# Mutating an antibody against the toxin RelG

The site considered here on the bacterial toxin RelG poses a problem of mixed chemistry. Its helices and a neighbouring strand present hydrophobic side chains close to arginines, glutamates and glutamines. A binder has to cover the greasy parts without stranding polar groups, which give up their water when buried and need new partners in return.

The binder is an antibody Fv. All structures and binding effects described here are predictions, and none has been measured.

Target sequence: MRAQGHPWKLEFRAGAQRALEGLAQRNPHIASKLIQKIQWLRKNVDSIRHEKLRGREEYSLHFGQYRVLYELDWTQQRIVIVRVGAHNAAYRG

Starting antibody: VH: QVQLVQSGAEVKETGESLNISCKVSGNSFSGPFISWVRQMPGNGLEWMGRIDLDDSVTNYRPSFQGHVTISADKSTSTAYLQWRSLKASDTAMYYCARLSLFILHLLKDDPTDNIWGQGTMVTVSS VL: EIVMTQSPLTLPVTPGAPASISCRSSQSVLQLAGKILLDWYLQKPGQSPQLLIYLLSNRASGVPDRFSGSGSGTDFTLKISRVEAEDVGVYYCMQAGKPPDFGQGTRLEIK

The predicted pose of the binder on its target:
């Protein structure tokens, strides 16, 4: 059977990209795990229960003390990574 | 499709200022970074720096820091490369590009976002 | 900053023959999430550079399977199994980190 549709597109807000870049320089192992978690998200968007932040448009992924905040565009099948940071820092803003 | 369209070729004299541009045109998928790459005559490619079009945060290769200015106008989706005082050694082809680097590169299975402008030739006579 | 050193700088090849381009880095190229950030670009005469191979060994869209990349650590190789006339141009390796660093280029020529 032929799969329908295209893989979800992944985009980063520049601040989120810069945060991941900084983390990769300071702690490559944690950065690698967060990258794998984001790739897992991309592959499983339709099947997972997304954790929405109260009063915000963003959803969150957790890895240890780190959070990845993201938005979903179901029309374009696009994930936008909005913020990456340690637990308390990721919620600011 | 997204395109990077650069300003036209420039012929200048040493000491003159210059500002060349790179406009993101087409139906823009928000890809915020534009890099500038220099190619001196008969030489290879050199990454100069990048700018985030959303908030104008820049990163420079240290050897270019202070020698050129990278800036942007978010309202027109345009990045700029600027010289206050050109030198003969600034003679080169200058490309703008959206590059799949570092983190973004690892997260995309197919780097369809690797897009280059057509180049701007800058000739500086002494 | 990582110095990327290519050899040879000029590579004349008979049509149909194999070609091999070496790229050596001054320190190990960054590896994250099991991927090595080493790319190859081709700049055909009069054109902007275009991505050829990404993340060591993956061909970019539209790149023929006669192109392959390999290597590890500091030693990387681009191979063309059978060179065609359309393959003429300058090949650059690049470590795709922050900041990125290009090799000095290898000009492939048909003789």

The prefixes H: and L: mark the antibody's heavy and light chains, each numbered sequentially, and residues without a prefix belong to RelG. Each candidate is made from the best design so far and compared with it.

## H:S30->T

H:S30, in CDR-H1, only grazes E11 on the target's strand. Replacing it with threonine leaves predicted binding about the same. The threonine packs against E11, but a small extra contact on a charged side chain probably offers little. Serine stays.

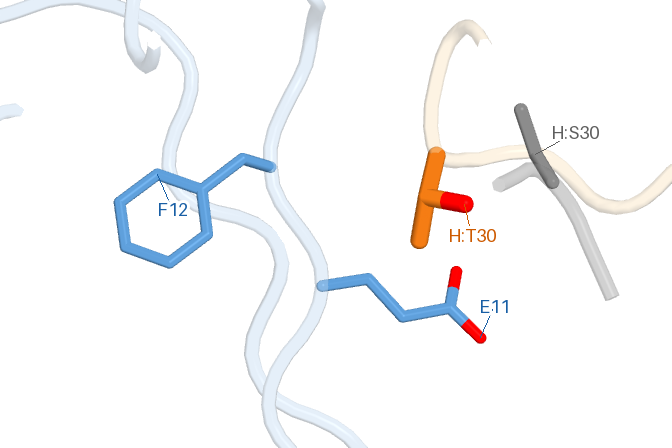
H:S30->T beside E11 and F12, with the old side chain gray, the new one orange and target residues blue. Here and below, any dashes link polar atoms that lie close in one sampled model; the text goes by what most predictions agree on, which may be fewer bonds.

## H:D52->N and H:D55->F

These CDR-H2 aspartates each form a salt bridge with R18. With asparagine and phenylalanine in their places, predicted affinity hardly moves, and the pair is not kept.

H:N52 has no steady contact, and H:F55 lies against R13 and A14. In the light chain, L:L32 gains packing on A24 and I35, while L:K98 loses its salt bridge with E21. The new packing may offset the lost charge pairs.

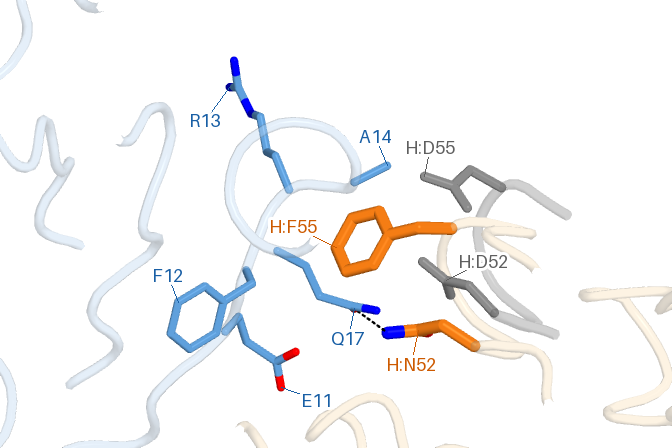
H:D52->N and H:D55->F near R13, A14 and Q17, with the old binder laid onto the new pose.

## H:L107->I

H:L107, in CDR-H3, packs on L10, F12, I35, I38 and Q39, and its backbone hydrogen-bonds to R42. The isoleucine candidate is level by the score. It covers the same hydrophobic residues and adds a backbone hydrogen bond to Q39, so the isomers appear to do much the same job. Leucine remains.

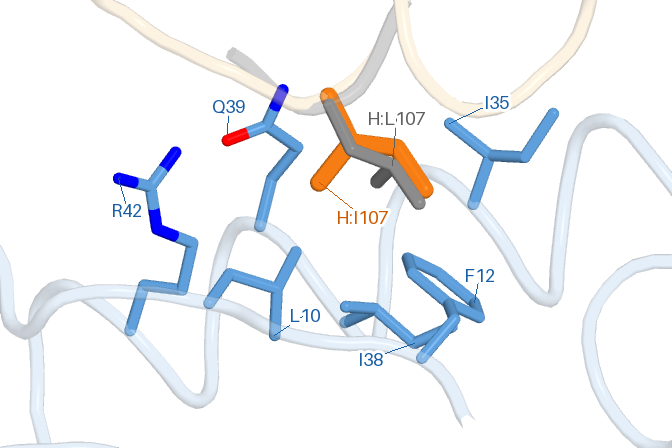
H:L107->I among L10, F12, I35, I38, Q39 and R42.

## H:L104->T

H:L104, also in CDR-H3, rests on F12 and Q17. Threonine here is predicted neither to stabilize nor to destabilize the complex. It keeps those contacts and hydrogen-bonds to Q17, while H:K108 comes to pack on F12. These gains may simply balance the smaller hydrophobic surface, and the mutation is set aside.

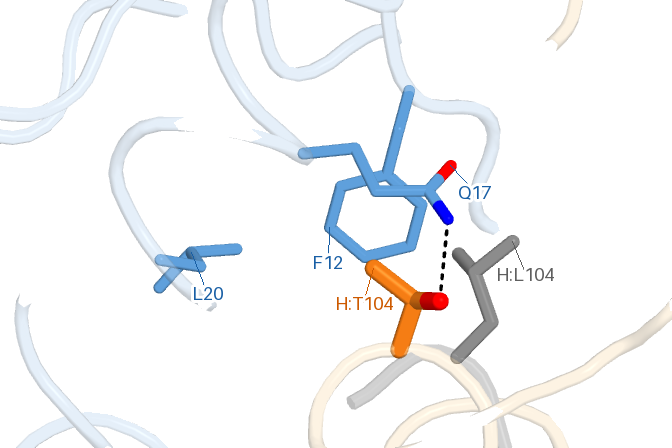
H:L104->T next to F12, Q17 and L20.

## H:I103->L

H:I103 sits in CDR-H3 against L20, E21 and I35. Changing it to leucine is predicted to stabilize the complex, and this becomes the best design so far.

Leucine keeps L20 and I35 but trades E21 for F12. Because it branches farther from the backbone than isoleucine, it probably reaches the aromatic ring more easily and finds more hydrophobic surroundings. The light chain may help too: L:L32 gains packing on A24 and I35, and L:K98 gains a backbone hydrogen bond to Q25.

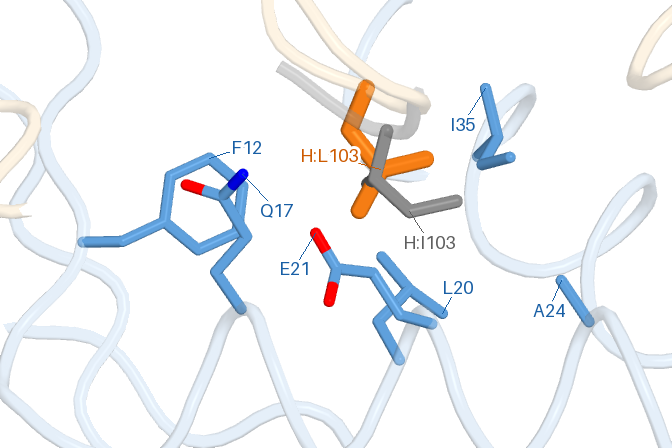
H:I103->L among F12, L20, E21 and I35.

## H:L103->Q

The newly placed H:L103 touches F12, L20 and I35. With glutamine instead, predicted binding is weaker, so leucine is retained.

Glutamine hydrogen-bonds to the backbone of L20 and packs on L20 and E21, but it lets go of F12 and I35. The hydrogen bond probably cannot repay the lost hydrophobic packing and the cost of stripping water from an amide.

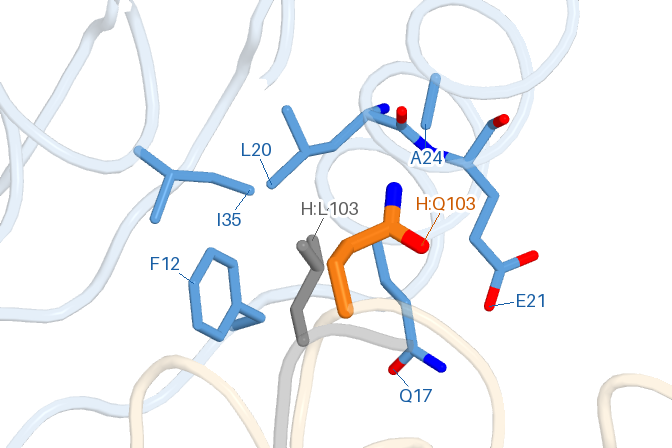
H:L103->Q among F12, L20, E21 and I35.

## H:L107->M

In the best design so far, H:L107 packs on L10, F12, I38 and Q39, with its backbone bonded to R42. Methionine gives essentially unchanged predicted affinity and is not adopted. It trades Q39 for I35 and keeps the rest, as might be expected of a flexible hydrophobic side chain of similar size.

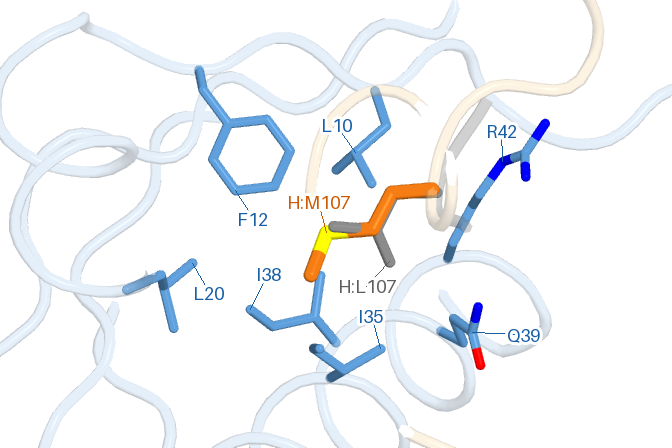
H:L107->M among L10, F12, I35, I38 and R42.

## H:L107->D

Aspartate puts a charge where leucine covers L10, F12, I38 and Q39. The candidate is expected to bind about as well as the best design so far, which stays in place.

The hydrophobic contacts disappear, and H:D107 forms a salt bridge with R42 while H:D109 loses its own. H:F33 gains packing on A14. These contacts do not readily explain why losing so much packing costs so little.

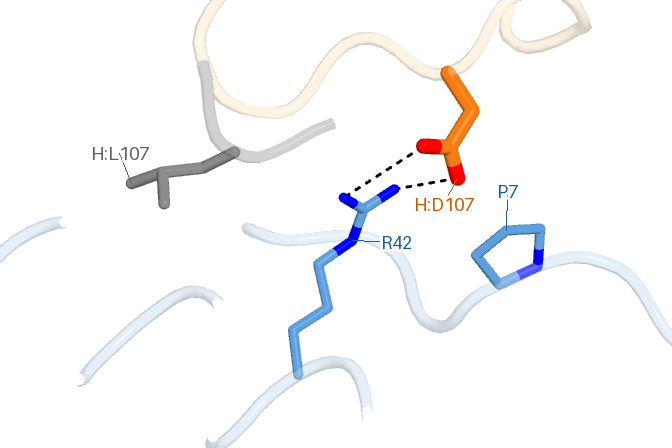
H:L107->D near P7 and R42, with the old binder laid onto the new pose.

## H:F33->W and H:D52->H

H:F33, in CDR-H1, packs on Q17 and R18, and H:D52 pairs with R18. Together, tryptophan and histidine are predicted to destabilize the complex, and neither is carried forward.

H:W33 packs on and hydrogen-bonds to Q17, and H:H52 touches A14, but neither holds R18. H:K108 gains a backbone hydrogen bond to R42, while contacts from H:D109 to R42, L:L32 to A24 and L:K98 to Q25 are lost. The larger rings may shift the fit, though their separate effects are unknown.

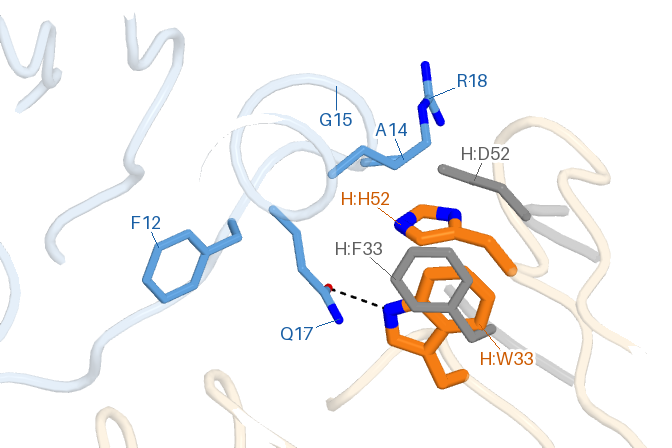
H:F33->W and H:D52->H near A14, Q17 and R18.

## H:F33->L and H:L107->I

This candidate alters both the ring lying on Q17 and R18 and the leucine lying on L10, F12, I38 and Q39. Predicted binding is comparable, and the pair is dropped. H:L33 touches only Q17, and H:I107 merely brushes L10 and R42. The thinner contacts do not account for the even result.

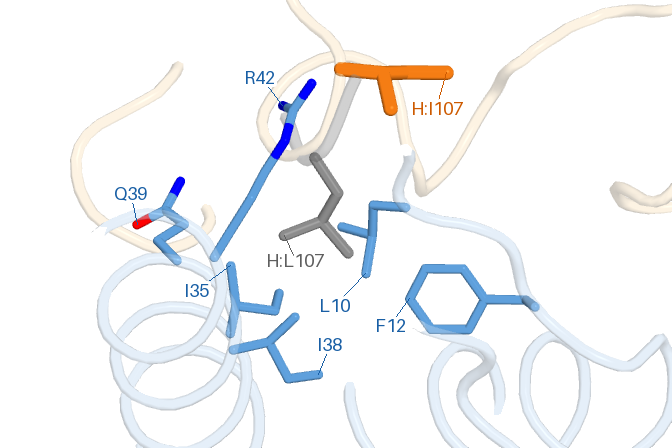
H:L107->I near L10, F12, I35, I38 and R42.

## H:D52->S

Here H:D52, with its salt bridge to R18, is changed alone, to serine. Predicted affinity increases, making this the best design so far.

Serine scarcely reaches A14 and R18, and L:K98 gains packing on E21. Since H:D55 still pairs with R18, another carboxylate close by may cost more in repulsion and lost water than it earns. Small size may also matter, as asparagine and histidine bring no gain, although both come with another mutation.

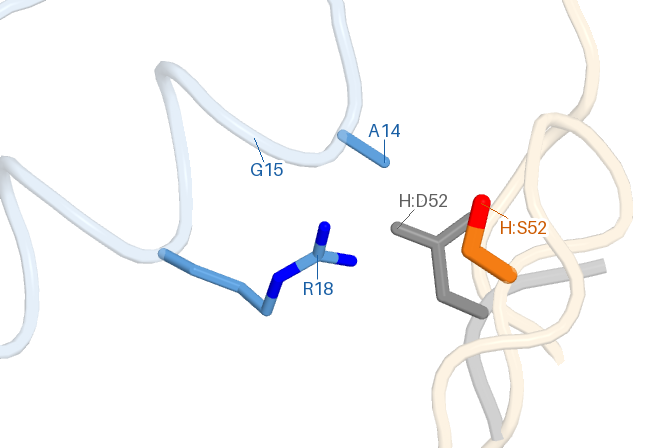
H:D52->S near A14, G15 and R18.

## H:F29->L and L:A33->I

H:F29, in CDR-H1, packs on R78. L:A33, in CDR-L1, packs on S32 and hydrogen-bonds to it through the backbone. The double mutant is about equal by the score and is not kept.

H:L29 has no lasting contact, whereas L:I33 keeps S32 and extends to I35 and Q36. L:L30 also gains A24. A heavy-chain loss may be cancelling a light-chain gain.

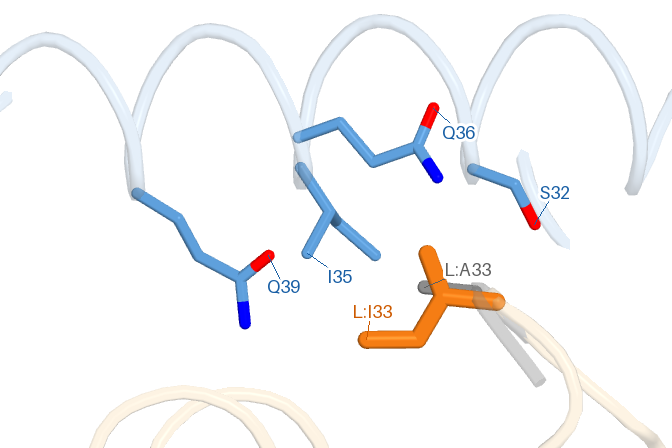
L:A33->I beside S32, I35, Q36 and Q39.

## H:L107->Q

Glutamine replaces the leucine covering L10, F12, I38 and Q39. Predicted affinity holds roughly steady, and leucine stays.

H:Q107 hydrogen-bonds to the backbone of L10 and packs on R42. H:F102 loses A24, and H:L106 loses its backbone hydrogen bond to Q39. Position 107 seems able to exchange hydrophobic contacts for polar ones, perhaps because it lies near the rim of the site.

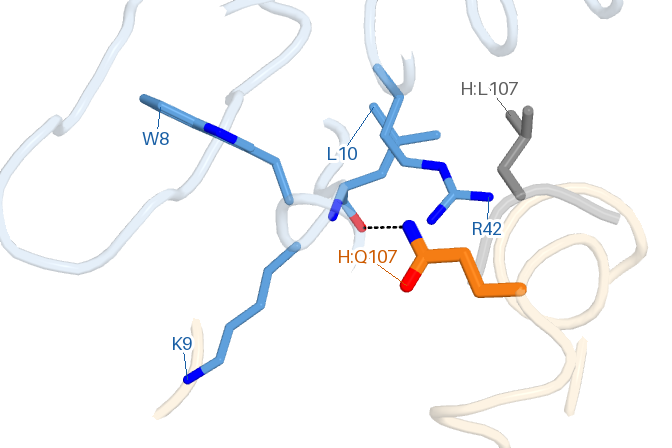
H:L107->Q near W8, K9, L10 and R42, with the old binder laid onto the new pose.

## H:D109->K

H:D109, in CDR-H3, forms a salt bridge with R42. Reversing its charge has little effect on predicted binding, and the mutation is not adopted. Lysine makes no steady contact, and H:L106 loses its packing on I35. The salt bridge probably contributes little, as is common where water competes for both charges.

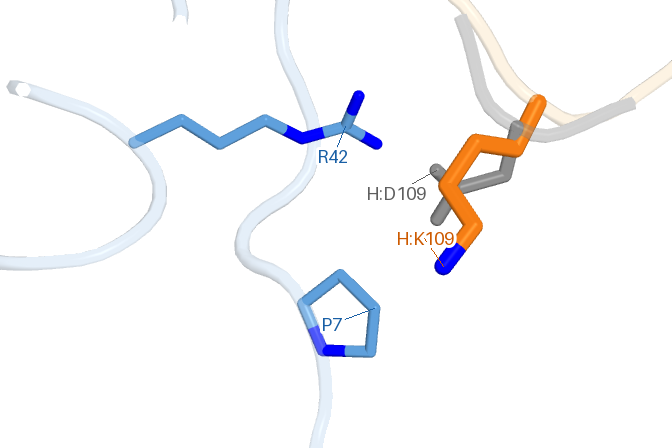
H:D109->K near P7 and R42.

## H:D54->E and L:A33->I

H:D54, in CDR-H2, only skims R13 and A14, while L:A33 packs on S32 and bonds to it through the backbone. With glutamate and isoleucine, the candidate is expected to be a stronger binder, and both mutations are carried forward.

The longer H:E54 packs on R13 and A14 and hydrogen-bonds to the backbone of A14. L:I33 again adds I35 and Q36, although H:L106 loses I35. Extra reach plausibly helps at both positions, but neither mutation is tested alone.

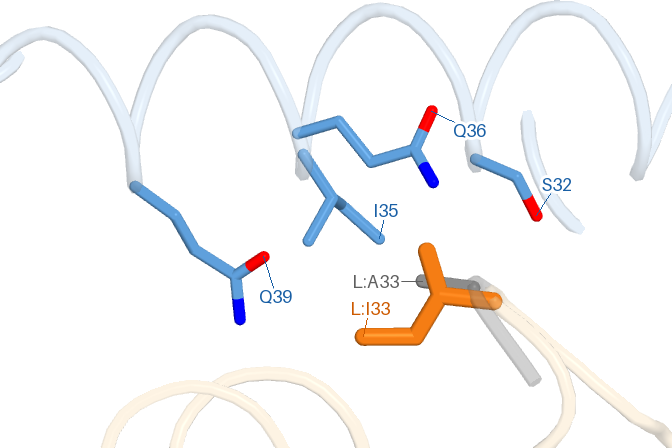
L:A33->I beside S32, I35, Q36 and Q39.

## H:F33->W and H:D55->E

H:F33 now packs on A14, Q17 and R18, and H:D55 pairs with R18. With tryptophan and glutamate, predicted affinity decreases, so the pair is discarded.

H:W33 keeps A14 and hydrogen-bonds to Q17 but leaves R18. H:E55 also leaves R18 and takes over the contacts with R13 and A14 that H:E54 loses, while H:V57 gains A14. CDR-H2 thus appears to give up a salt bridge for contacts it already had. Tryptophan occurs in both inferior double mutants, which casts suspicion on it without isolating it.

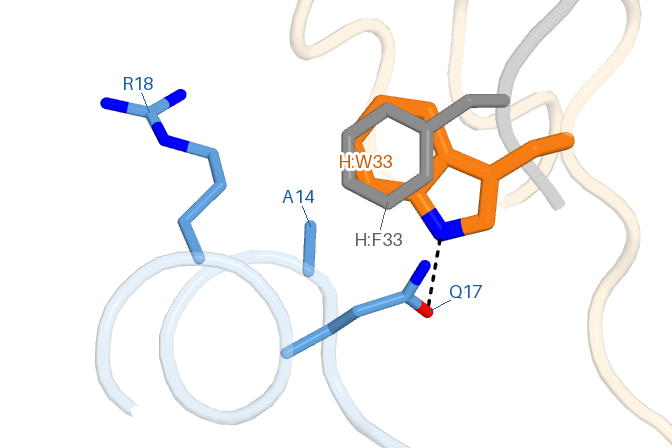
H:F33->W near A14, Q17 and R18.

## The final design and what RelG wants

The best design overall carries H:I103->L, H:D52->S, H:D54->E and L:A33->I. It is far superior to the start by the score, and its interface is predicted with confidence.

Final antibody: VH: QVQLVQSGAEVKETGESLNISCKVSGNSFSGPFISWVRQMPGNGLEWMGRISLEDSVTNYRPSFQGHVTISADKSTSTAYLQWRSLKASDTAMYYCARLSLFLLHLLKDDPTDNIWGQGTMVTVSS VL: EIVMTQSPLTLPVTPGAPASISCRSSQSVLQLIGKILLDWYLQKPGQSPQLLIYLLSNRASGVPDRFSGSGSGTDFTLKISRVEAEDVGVYYCMQAGKPPDFGQGTRLEIK

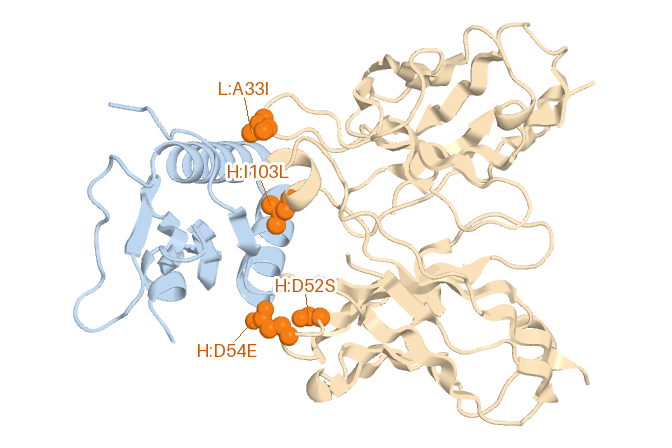
The final complex, with RelG pale blue, the antibody pale orange and side chains that differ from the start as orange spheres.

The predictions favor a hydrophobic side chain at H:103, with leucine the best of those tried, to cover F12, L20 and I35. H:L107 extends this packing to L10, but that position tolerates varied chemistry, and H:30, H:104 and H:109 are indifferent to the mutations tried.

Around R18, they favor a small neutral residue at H:52, alongside the retained H:D55 salt bridge and H:F33 ring. H:E54 reaching the A14 backbone and L:I33 covering I35 and Q36 are favored as a pair. H:R50 and L:K98 supply positive partners for E21, though neither is varied.

The predictions argue against glutamine at H:103, and against tryptophan at H:33 combined with histidine at H:52 or glutamate at H:55. On this site, an added hydrogen bond does not appear to make up for disturbing a well-fitted contact.